# Tuning a nanobody against a Brix domain protein

The binder covers a surface of loops and helix, where an acidic stretch lies beside a partly hydrophobic patch. The target is a probable Brix domain-containing ribosomal biogenesis protein from Methanobrevibacter, and the binder is a nanobody, numbered sequentially along its chain. The structures and binding effects here, however plausible, are computed rather than measured.

Target: MLISTSRKPSQKTRKFCKNLAHATGSISVNRGKMNMRELLIKALEVEEYNLAIVNEIKGNPSRISFYSNKGKLLLTLIIGASEEKEKMNIAPSQLKIVSEVKELNILSEILDMDLVDNAESNYILISEDEDSLANINFINKFGDMNNFKINVKKILEVSND

Starting nanobody: QVQLVESGGGLVQSGDSLRLSCTASGRGFTTYSFGWYRQAPGKRRELVADINTDGSTNYADSVKGRFTISRDNTKDTVYLQMNSLKPEDTAVYYCNAERRILEIDYWGKGTQVTVSS

Structure prediction before any mutation:
Amino acid sequence: MLISTSRKPSQKTRKFCKNLAHATGSISVNRGKMNMRELLIKALEVEEYNLAIVNEIKGNPSRISFYSNKGKLLLTLIIGASEEKEKMNIAPSQLKIVSEVKELNILSEILDMDLVDNAESNYILISEDEDSLANINFINKFGDMNNFKINVKKILEVSND
Amino acid sequence: QVQLVESGGGLVQSGDSLRLSCTASGRGFTTYSFGWYRQAPGKRRELVADINTDGSTNYADSVKGRFTISRDNTKDTVYLQMNSLKPEDTAVYYCNAERRILEIDYWGKGTQVTVSS
Repeated sequence: MLISTSRKPSQKTRKFCKNLAHATGSISVNRGKMNMRELLIKALEVEEYNLAIVNEIKGNPSRISFYSNKGKLLLTLIIGASEEKEKMNIAPSQLKIVSEVKELNILSEILDMDLVDNAESNYILISEDEDSLANINFINKFGDMNNFKINVKKILEVSND
Repeated sequence: QVQLVESGGGLVQSGDSLRLSCTASGRGFTTYSFGWYRQAPGKRRELVADINTDGSTNYADSVKGRFTISRDNTKDTVYLQMNSLKPEDTAVYYCNAERRILEIDYWGKGTQVTVSS
């Protein structure tokens, strides 16, 4: 997956994109002056087959929109990021997803990761939350929870195709 | 990304059975729908059977009741069990993997099945 931003992102949003790229084995690129079409061409040049755009509110990463390689909007998440990156210790090529929130199971196809009932280590945990739709946590290859966490407040757009 | 390797083809007699295997390498096996396609000389490639991410299956009318598609998510492998083979089943059989929401697919190089009368 190629990850980029709105134009002129905050340092906080840039760090979020780098953390997400490292955690998922994705590629983060600066938006610069690129439009959507130029970003999709960039994704293809680096052999990535979908695109994520991170938008911010008041300098905070607040929205992730996922697009197909043809520019079709697949999913939009309203988010909060809770922590800065520490040492990841993740093997992204072997990541699996454990999900309690079926509305987010589409992330398995978007991220090219197997959805499994359980795992001991090296997985993404999508769990229910009392105050929001979900929490997304990253469990490293030693079974420890990474401080990089994504709170999903809601979903705005979902492809039903 | 996924790479697909077909195996299990060969020369058999009419009425025999064969089992084709398609082994996927890469990640995200459970995110793909898989299909078996075949192409006989001078004909277009045709769908034989497919299996969705949820395990639901679909078959071409010409093979229905004789062929069975299955998947093993623990071995990253798709199977085509071909029973009661006929000379008209002679073709190169291809494995296809599709991520339908991304509209991306991958093809194996195929395996030859030859059914003699």

Each round mutates the nanobody's baseline, the best design so far.

## Round 1: Ser33→Thr/Ile101→Leu

Ser33 in CDR1 makes no steady contact, while Ile101 in CDR3 rests against the target's Ile106 and Glu109. What is the verdict on Ser33→Thr/Ile101→Leu? Highly beneficial, by prediction, and both mutations enter the baseline.

Leu101 also reaches the target's Leu74, while Thr33 stays uninvolved. Binder Tyr32 gains a hydrogen bond to target Asp112, and binder Glu103 loses its salt bridge to target Lys70. Better hydrophobic packing may help, but neither mutation can be credited alone.

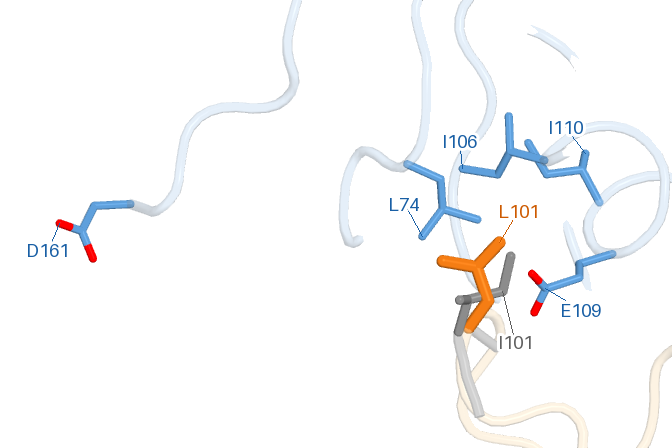
Ile101→Leu near the target's Leu74, Ile106 and Glu109, with the old side chain gray, the new one orange and target residues blue. These views use one predicted model apiece and draw its polar contacts as dashes; the text goes by what most predictions agree on, which may be fewer bonds.

## Round 2: Glu103→Trp/Ile104→Trp

In CDR3, Glu103 lies against the target's Lys70, and Ile104 against its Tyr49. Does Glu103→Trp/Ile104→Trp compromise binding? Yes, severely, in the prediction.

No reliable pose emerges. Two adjacent bulky rings may be more than this surface can accommodate.

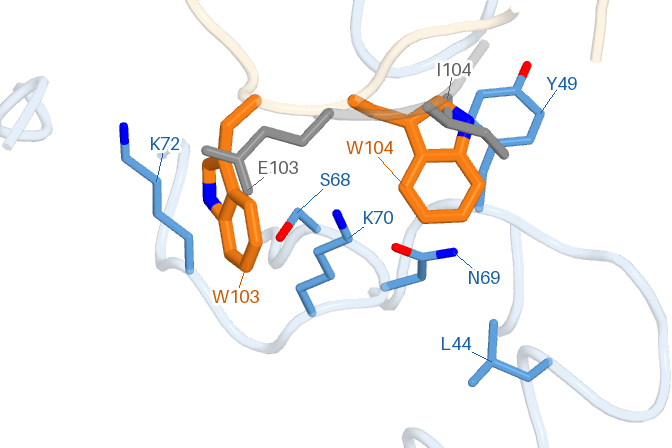
Glu103→Trp/Ile104→Trp near the target's Tyr49 and Lys70.

## Round 3: Gly28→Ala

Gly28 in CDR1 only grazes the target's Asp112, Met113 and Asp114. Is binding gained or reduced with Gly28→Ala? Greatly reduced, the model predicts.

Ala28 presses on target Asp112 and Met113. Binder Arg27 gains a salt bridge to Asp112 but loses contact with target Thr24 and Met113, and binder Tyr32 loses its hydrogen bond. Even a methyl group seems to unsettle the loop.

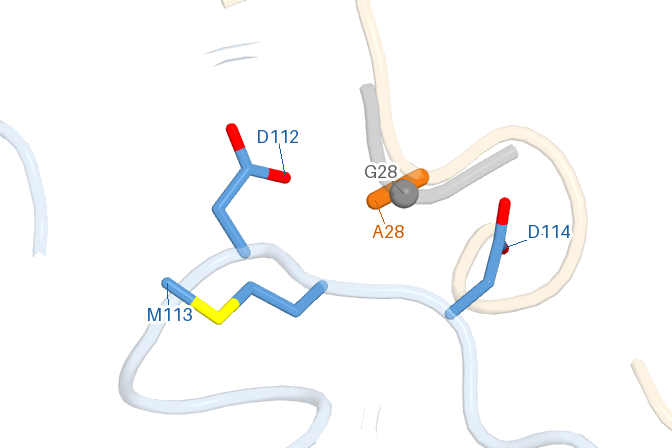
Gly28→Ala beside the target's Asp112, Met113 and Asp114.

## Round 4: Arg99→Phe/Leu101→Ser

Arg99 in CDR3 forms a salt bridge with the target's Asp112 and hydrogen-bonds to its Glu109 backbone. Leu101 covers target Leu74, Ile106 and Glu109. Is the Arg99→Phe/Leu101→Ser variant a weaker or stronger partner? Far weaker, it appears from the modelling.

The binder finds no convincing placement, probably because a charge pair and hydrophobic packing disappear together.

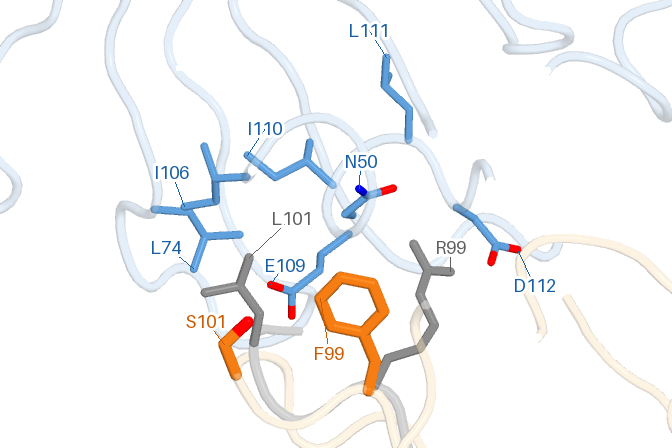
Arg99→Phe/Leu101→Ser laid onto the earlier pose, near the target's Leu74, Ile106 and Asp112.

## Round 5: Arg100→Lys

Arg100 in CDR3 has no lasting contact with the target. Does Arg100→Lys leave affinity intact? No, predicted affinity actually increases, and the mutation is carried forward.

Lys100 keeps the positive charge and likewise stays off the target, so contacts do not explain the gain.

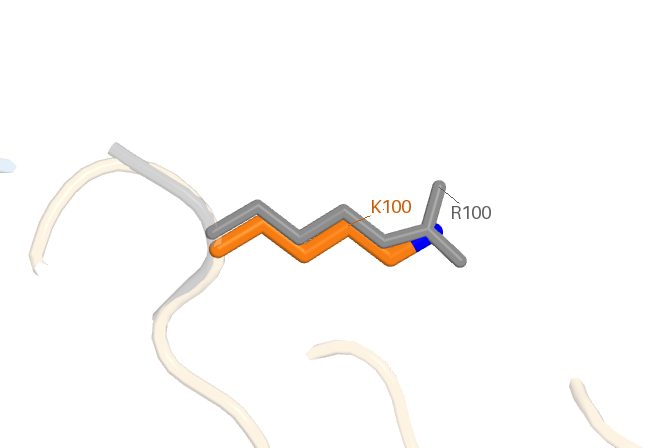
Arg100→Lys, with no target residue close enough to draw.

## Round 6: Gly28→Asp/Thr30→Ala

Gly28 skims the target's Asp112 to Asp114, while Thr30, also in CDR1, hydrogen-bonds to Asp114 through both backbone and side chain. How does Gly28→Asp/Thr30→Ala fare? It is predicted to be very detrimental.

The pose becomes uncertain. Asp28 brings bulk and negative charge toward an acidic loop, and Ala30 lacks threonine's hydroxyl; either could be responsible.

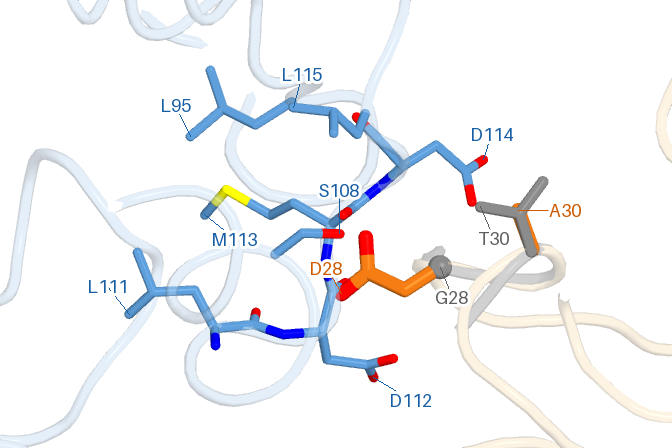
Gly28→Asp/Thr30→Ala laid onto the earlier pose, beside the target's Asp112, Met113 and Asp114.

## Round 7: Asp105→Ser

Asp105 in CDR3 makes no steady target contact. Does Asp105→Ser compromise binding relative to the baseline? Yes, the computed loss is large.

Ser105 makes none either, yet binder Arg27 loses contact with target Thr24 and Met113, and binder Arg99 loses a hydrogen bond to the target's Ile110 backbone. Aspartate may help organize the binding loops from within.

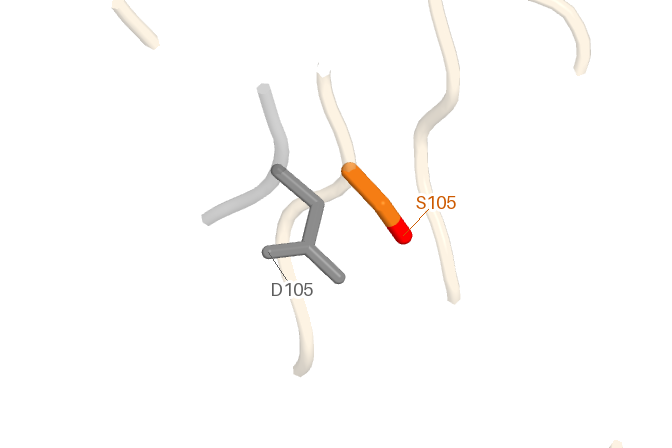
Asp105→Ser, with no target residue near enough to show.

## Round 8: Arg27→Tyr/Glu103→Gln

Arg27 in CDR1 hydrogen-bonds to the target's backbone at Thr24, Pro92, Leu111 and Asp112. Glu103, in this baseline, forms a salt bridge with target Lys70. Does Arg27→Tyr/Glu103→Gln gain binding or reduce it? Predicted binding is sharply reduced.

No dependable pose is found. Tyrosine cannot donate arginine's array of hydrogen bonds, and glutamine has no charge to pair with lysine, though their effects cannot be separated.

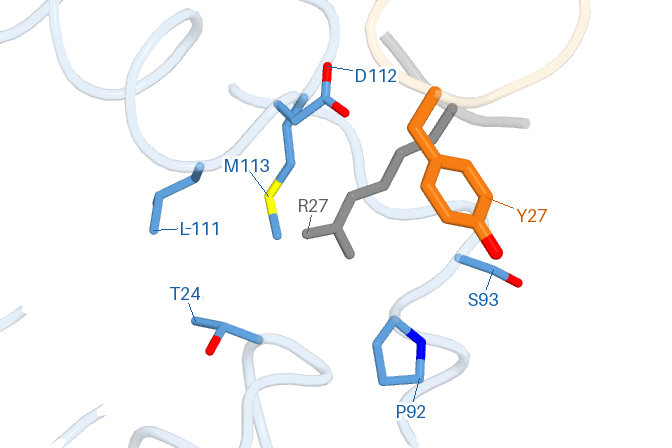
Arg27→Tyr near the target's Thr24, Pro92, Leu111 and Asp112.

## Round 9: Asn52→Asp/Leu102→Ile

Asn52 in CDR2 has no steady contact, and Leu102 in CDR3 leans on the target's Asn50. Does Asn52→Asp/Leu102→Ile make a weaker or stronger partner? Stronger, according to the prediction, and both mutations join the baseline.

Ile102 keeps the Asn50 contact and adds a backbone-to-backbone hydrogen bond with target Asn69. Its branching near the main chain may favor that geometry. Asp52 stays off the target but could still contribute.

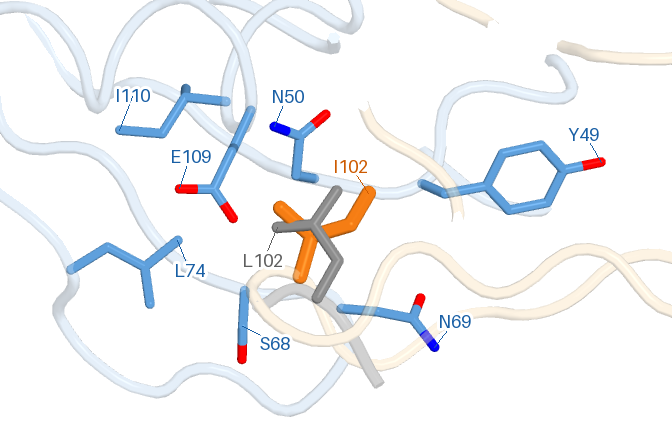
Leu102→Ile near the target's Asn50, Ser68 and Asn69.

## Round 10: Arg27→Thr

Alongside its hydrogen bonds to the target's backbone, Arg27 now forms a salt bridge with Asp112. Does affinity survive Arg27→Thr intact? No, modelled affinity drops steeply.

Thr27 touches target Ser93 and hydrogen-bonds to Asp112, but the bonds to Thr24, Pro92 and Leu111 vanish, as does binder Gly28's backbone bond to Asp112. A short, neutral side chain apparently cannot span this site.

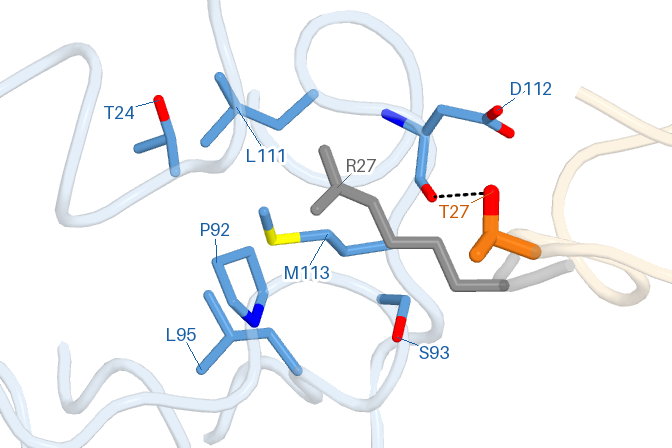
Arg27→Thr near the target's Pro92, Ser93 and Asp112.

## Round 11: Arg27→Glu

The baseline's Arg27 also lies against the target's Ser93, Asp112 and Met113. What is the verdict on Arg27→Glu? Strongly detrimental, as computed.

The model cannot place this variant with confidence. Glutamate would face backbone oxygens and an aspartate, which all favor a positive hydrogen-bond donor.

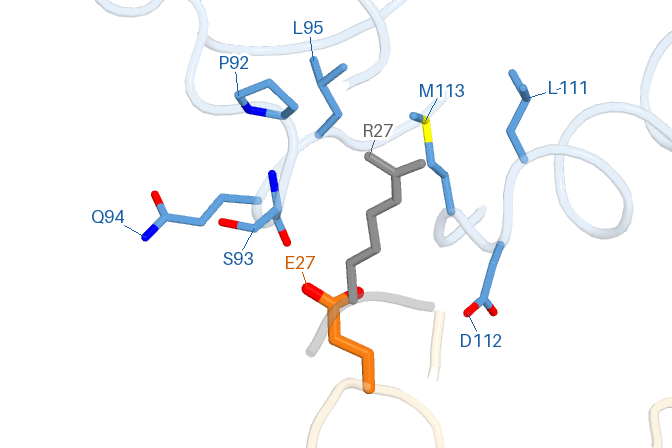
Arg27→Glu near the target's Pro92, Leu111 and Asp112.

## Round 12: Arg99→Ser

Arg99 pairs with the target's Asp112 and hydrogen-bonds to the backbone of its Glu109 and Ile110. Does Arg99→Ser compromise binding? Yes, it is expected to do so badly.

No trustworthy pose remains. This mutation isolates position 99, and suggests that polarity is not enough without arginine's reach and charge.

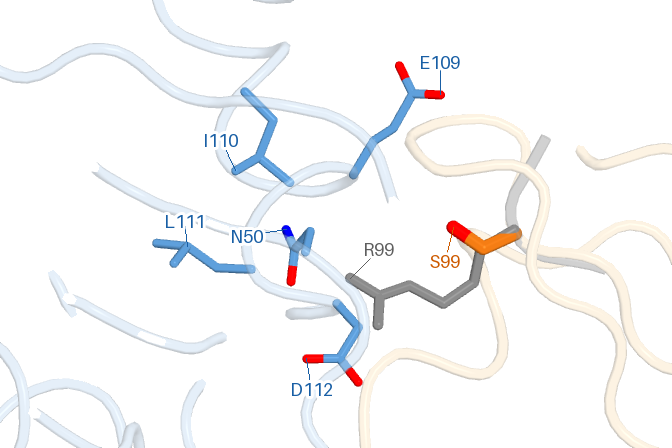
Arg99→Ser laid onto the earlier pose, near the target's Glu109, Ile110 and Asp112.

## Round 13: Gly28→Ile

Gly28 now shares a backbone hydrogen bond with the target's Asp112. Is binding gained or lost with Gly28→Ile? Much is lost, the prediction says.

Ile28 contacts target Asp112, Met113 and Asp114, but the backbone bond disappears. Binder Arg27 loses hydrogen bonds to target Thr24 and Leu111, and binder Phe29 loses one to Asp114. As with alanine, added packing seems to cost the loop its close fit.

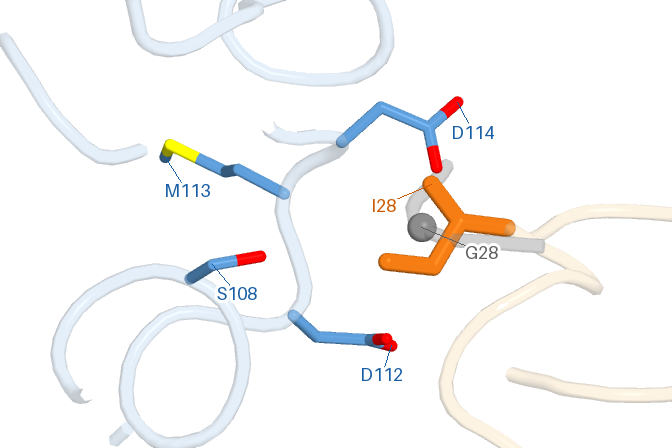
Gly28→Ile beside the target's Asp112, Met113 and Asp114.

## Round 14: Ile102→Met

Ile102 touches the target's Asn50 and bonds to its Asn69 backbone. Is the Ile102→Met variant a weaker or stronger partner? Much weaker, it appears from the calculation.

Met102 touches target Asn50 and Leu74 but loses the Asn69 bond, and several CDR1 contacts with target Asp112 disappear. The longer, more flexible side chain may shift how the whole binder sits.

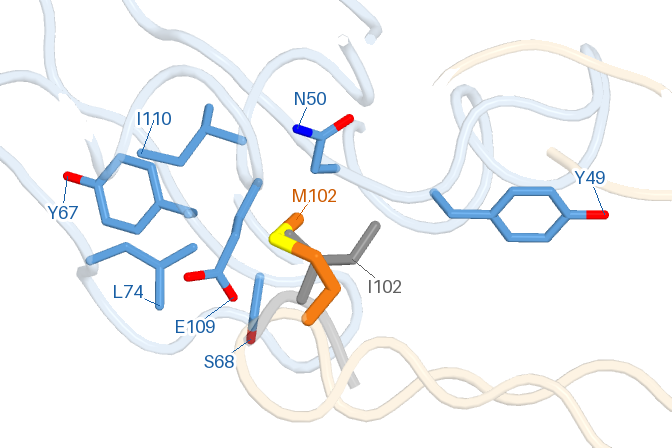
Ile102→Met near the target's Asn50, Ser68 and Leu74.

## Round 15: Gly28→Tyr/Arg99→Trp

Both original residues engage the target's Asp112, Gly28 through its backbone and Arg99 through its charge. Does Gly28→Tyr/Arg99→Trp leave affinity intact? No, predicted affinity falls a long way.

The complex has no reliable pose. Rings here plausibly crowd one site and remove the other's salt bridge, consistent with the single mutations at both positions.

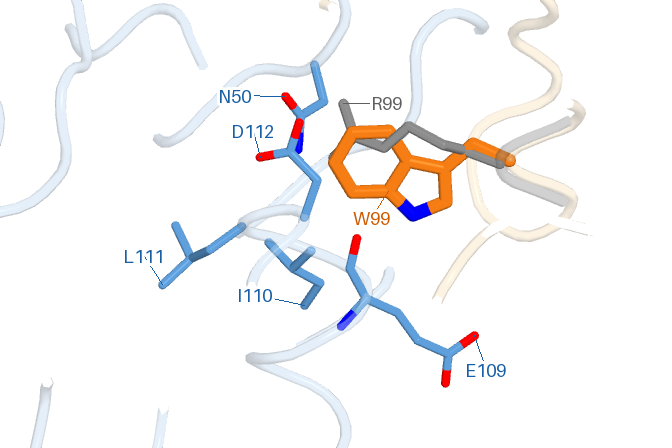
Arg99→Trp laid onto the earlier pose, near the target's Glu109, Ile110 and Asp112.

## Round 16: Leu101→Ile/Ile102→Leu

Leu101 sits on the target's Leu74, Ile106 and Glu109, while Ile102 engages its Asn50 and Asn69. How does Leu101→Ile/Ile102→Leu, a return to the starting residues, fare? It is predicted to be detrimental.

Ile101 touches the same three residues, so reaching Leu74 is not unique to leucine. Leu102 touches target Tyr49, Asn50 and Ser68 but lacks the Asn69 bond. That loss may matter, though neither mutation is isolated.

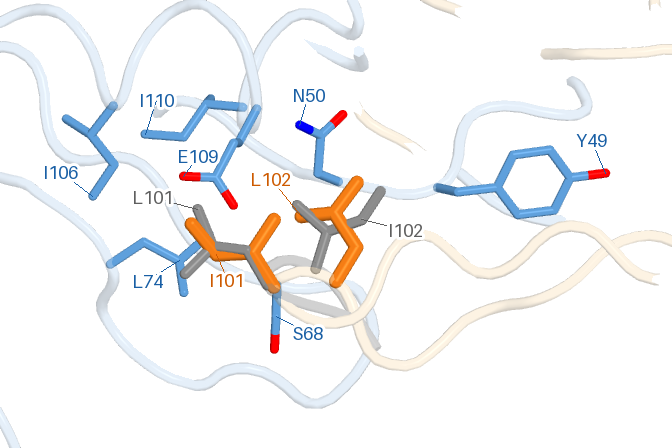
Leu101→Ile/Ile102→Leu near the target's Asn50, Leu74 and Ile106.

## Round 17: Leu101→Lys

Leu101 meets two hydrophobic target residues, Leu74 and Ile106, and the acidic Glu109. Does Leu101→Lys compromise binding? Yes, heavily, in the model.

No credible pose results. Burying a charge against the hydrophobic pair probably costs more than Glu109 can repay.

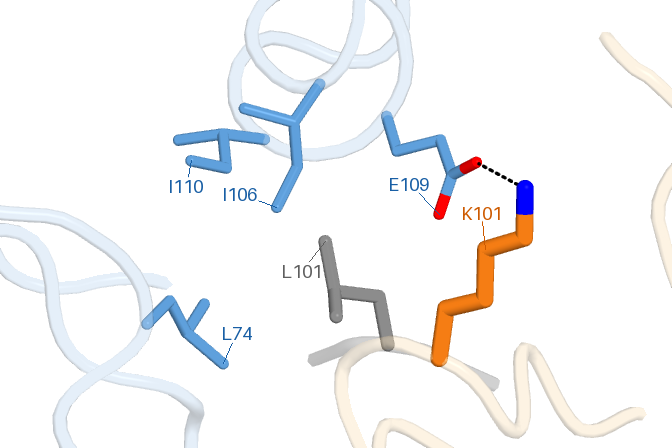
Leu101→Lys near the target's Leu74, Ile106 and Glu109.

## The resulting design

The best design is the baseline from round 9, carrying Ser33→Thr/Asn52→Asp/Arg100→Lys/Ile101→Leu/Leu102→Ile. It is predicted to bind far better than the start, with a confidently modelled interface.

Final nanobody: QVQLVESGGGLVQSGDSLRLSCTASGRGFTTYTFGWYRQAPGKRRELVADIDTDGSTNYADSVKGRFTISRDNTKDTVYLQMNSLKPEDTAVYYCNAERKLIEIDYWGKGTQVTVSS

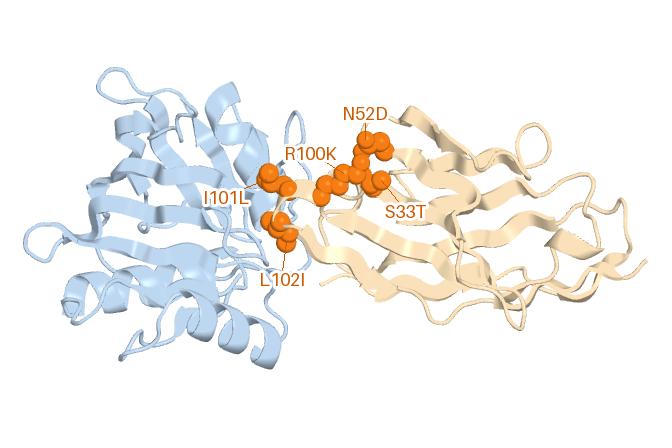
The whole final complex, with the target pale blue, the binder pale orange and side chains that differ from the start as orange spheres.

## What this target wants

The predictions favor arginines at binder positions 27 and 99, both pairing with target Asp112 and donating hydrogen bonds to nearby target backbone. They favor glycine at 28, which lets CDR1 lie close while binder Phe29 and Thr30 hydrogen-bond to target Asp114.

In CDR3, they favor medium-sized aliphatic residues: Leu101 over the target's Leu74 and Ile106, and Ile102 beside its Asn50 and Asn69. Binder Glu103 meets target Ser68 and Lys70, and binder Ile104 rests on target Tyr49, although neither is tested alone. Binder Lys100 and Asp105 are preferred despite making no steady contact.

The predictions argue against replacing either key arginine, or giving the binder a side chain at 28, lysine at 101, methionine at 102 or paired tryptophans at 103 and 104. Extra packing does not appear to compensate for disturbing the hydrogen bonds around the target's Asp112.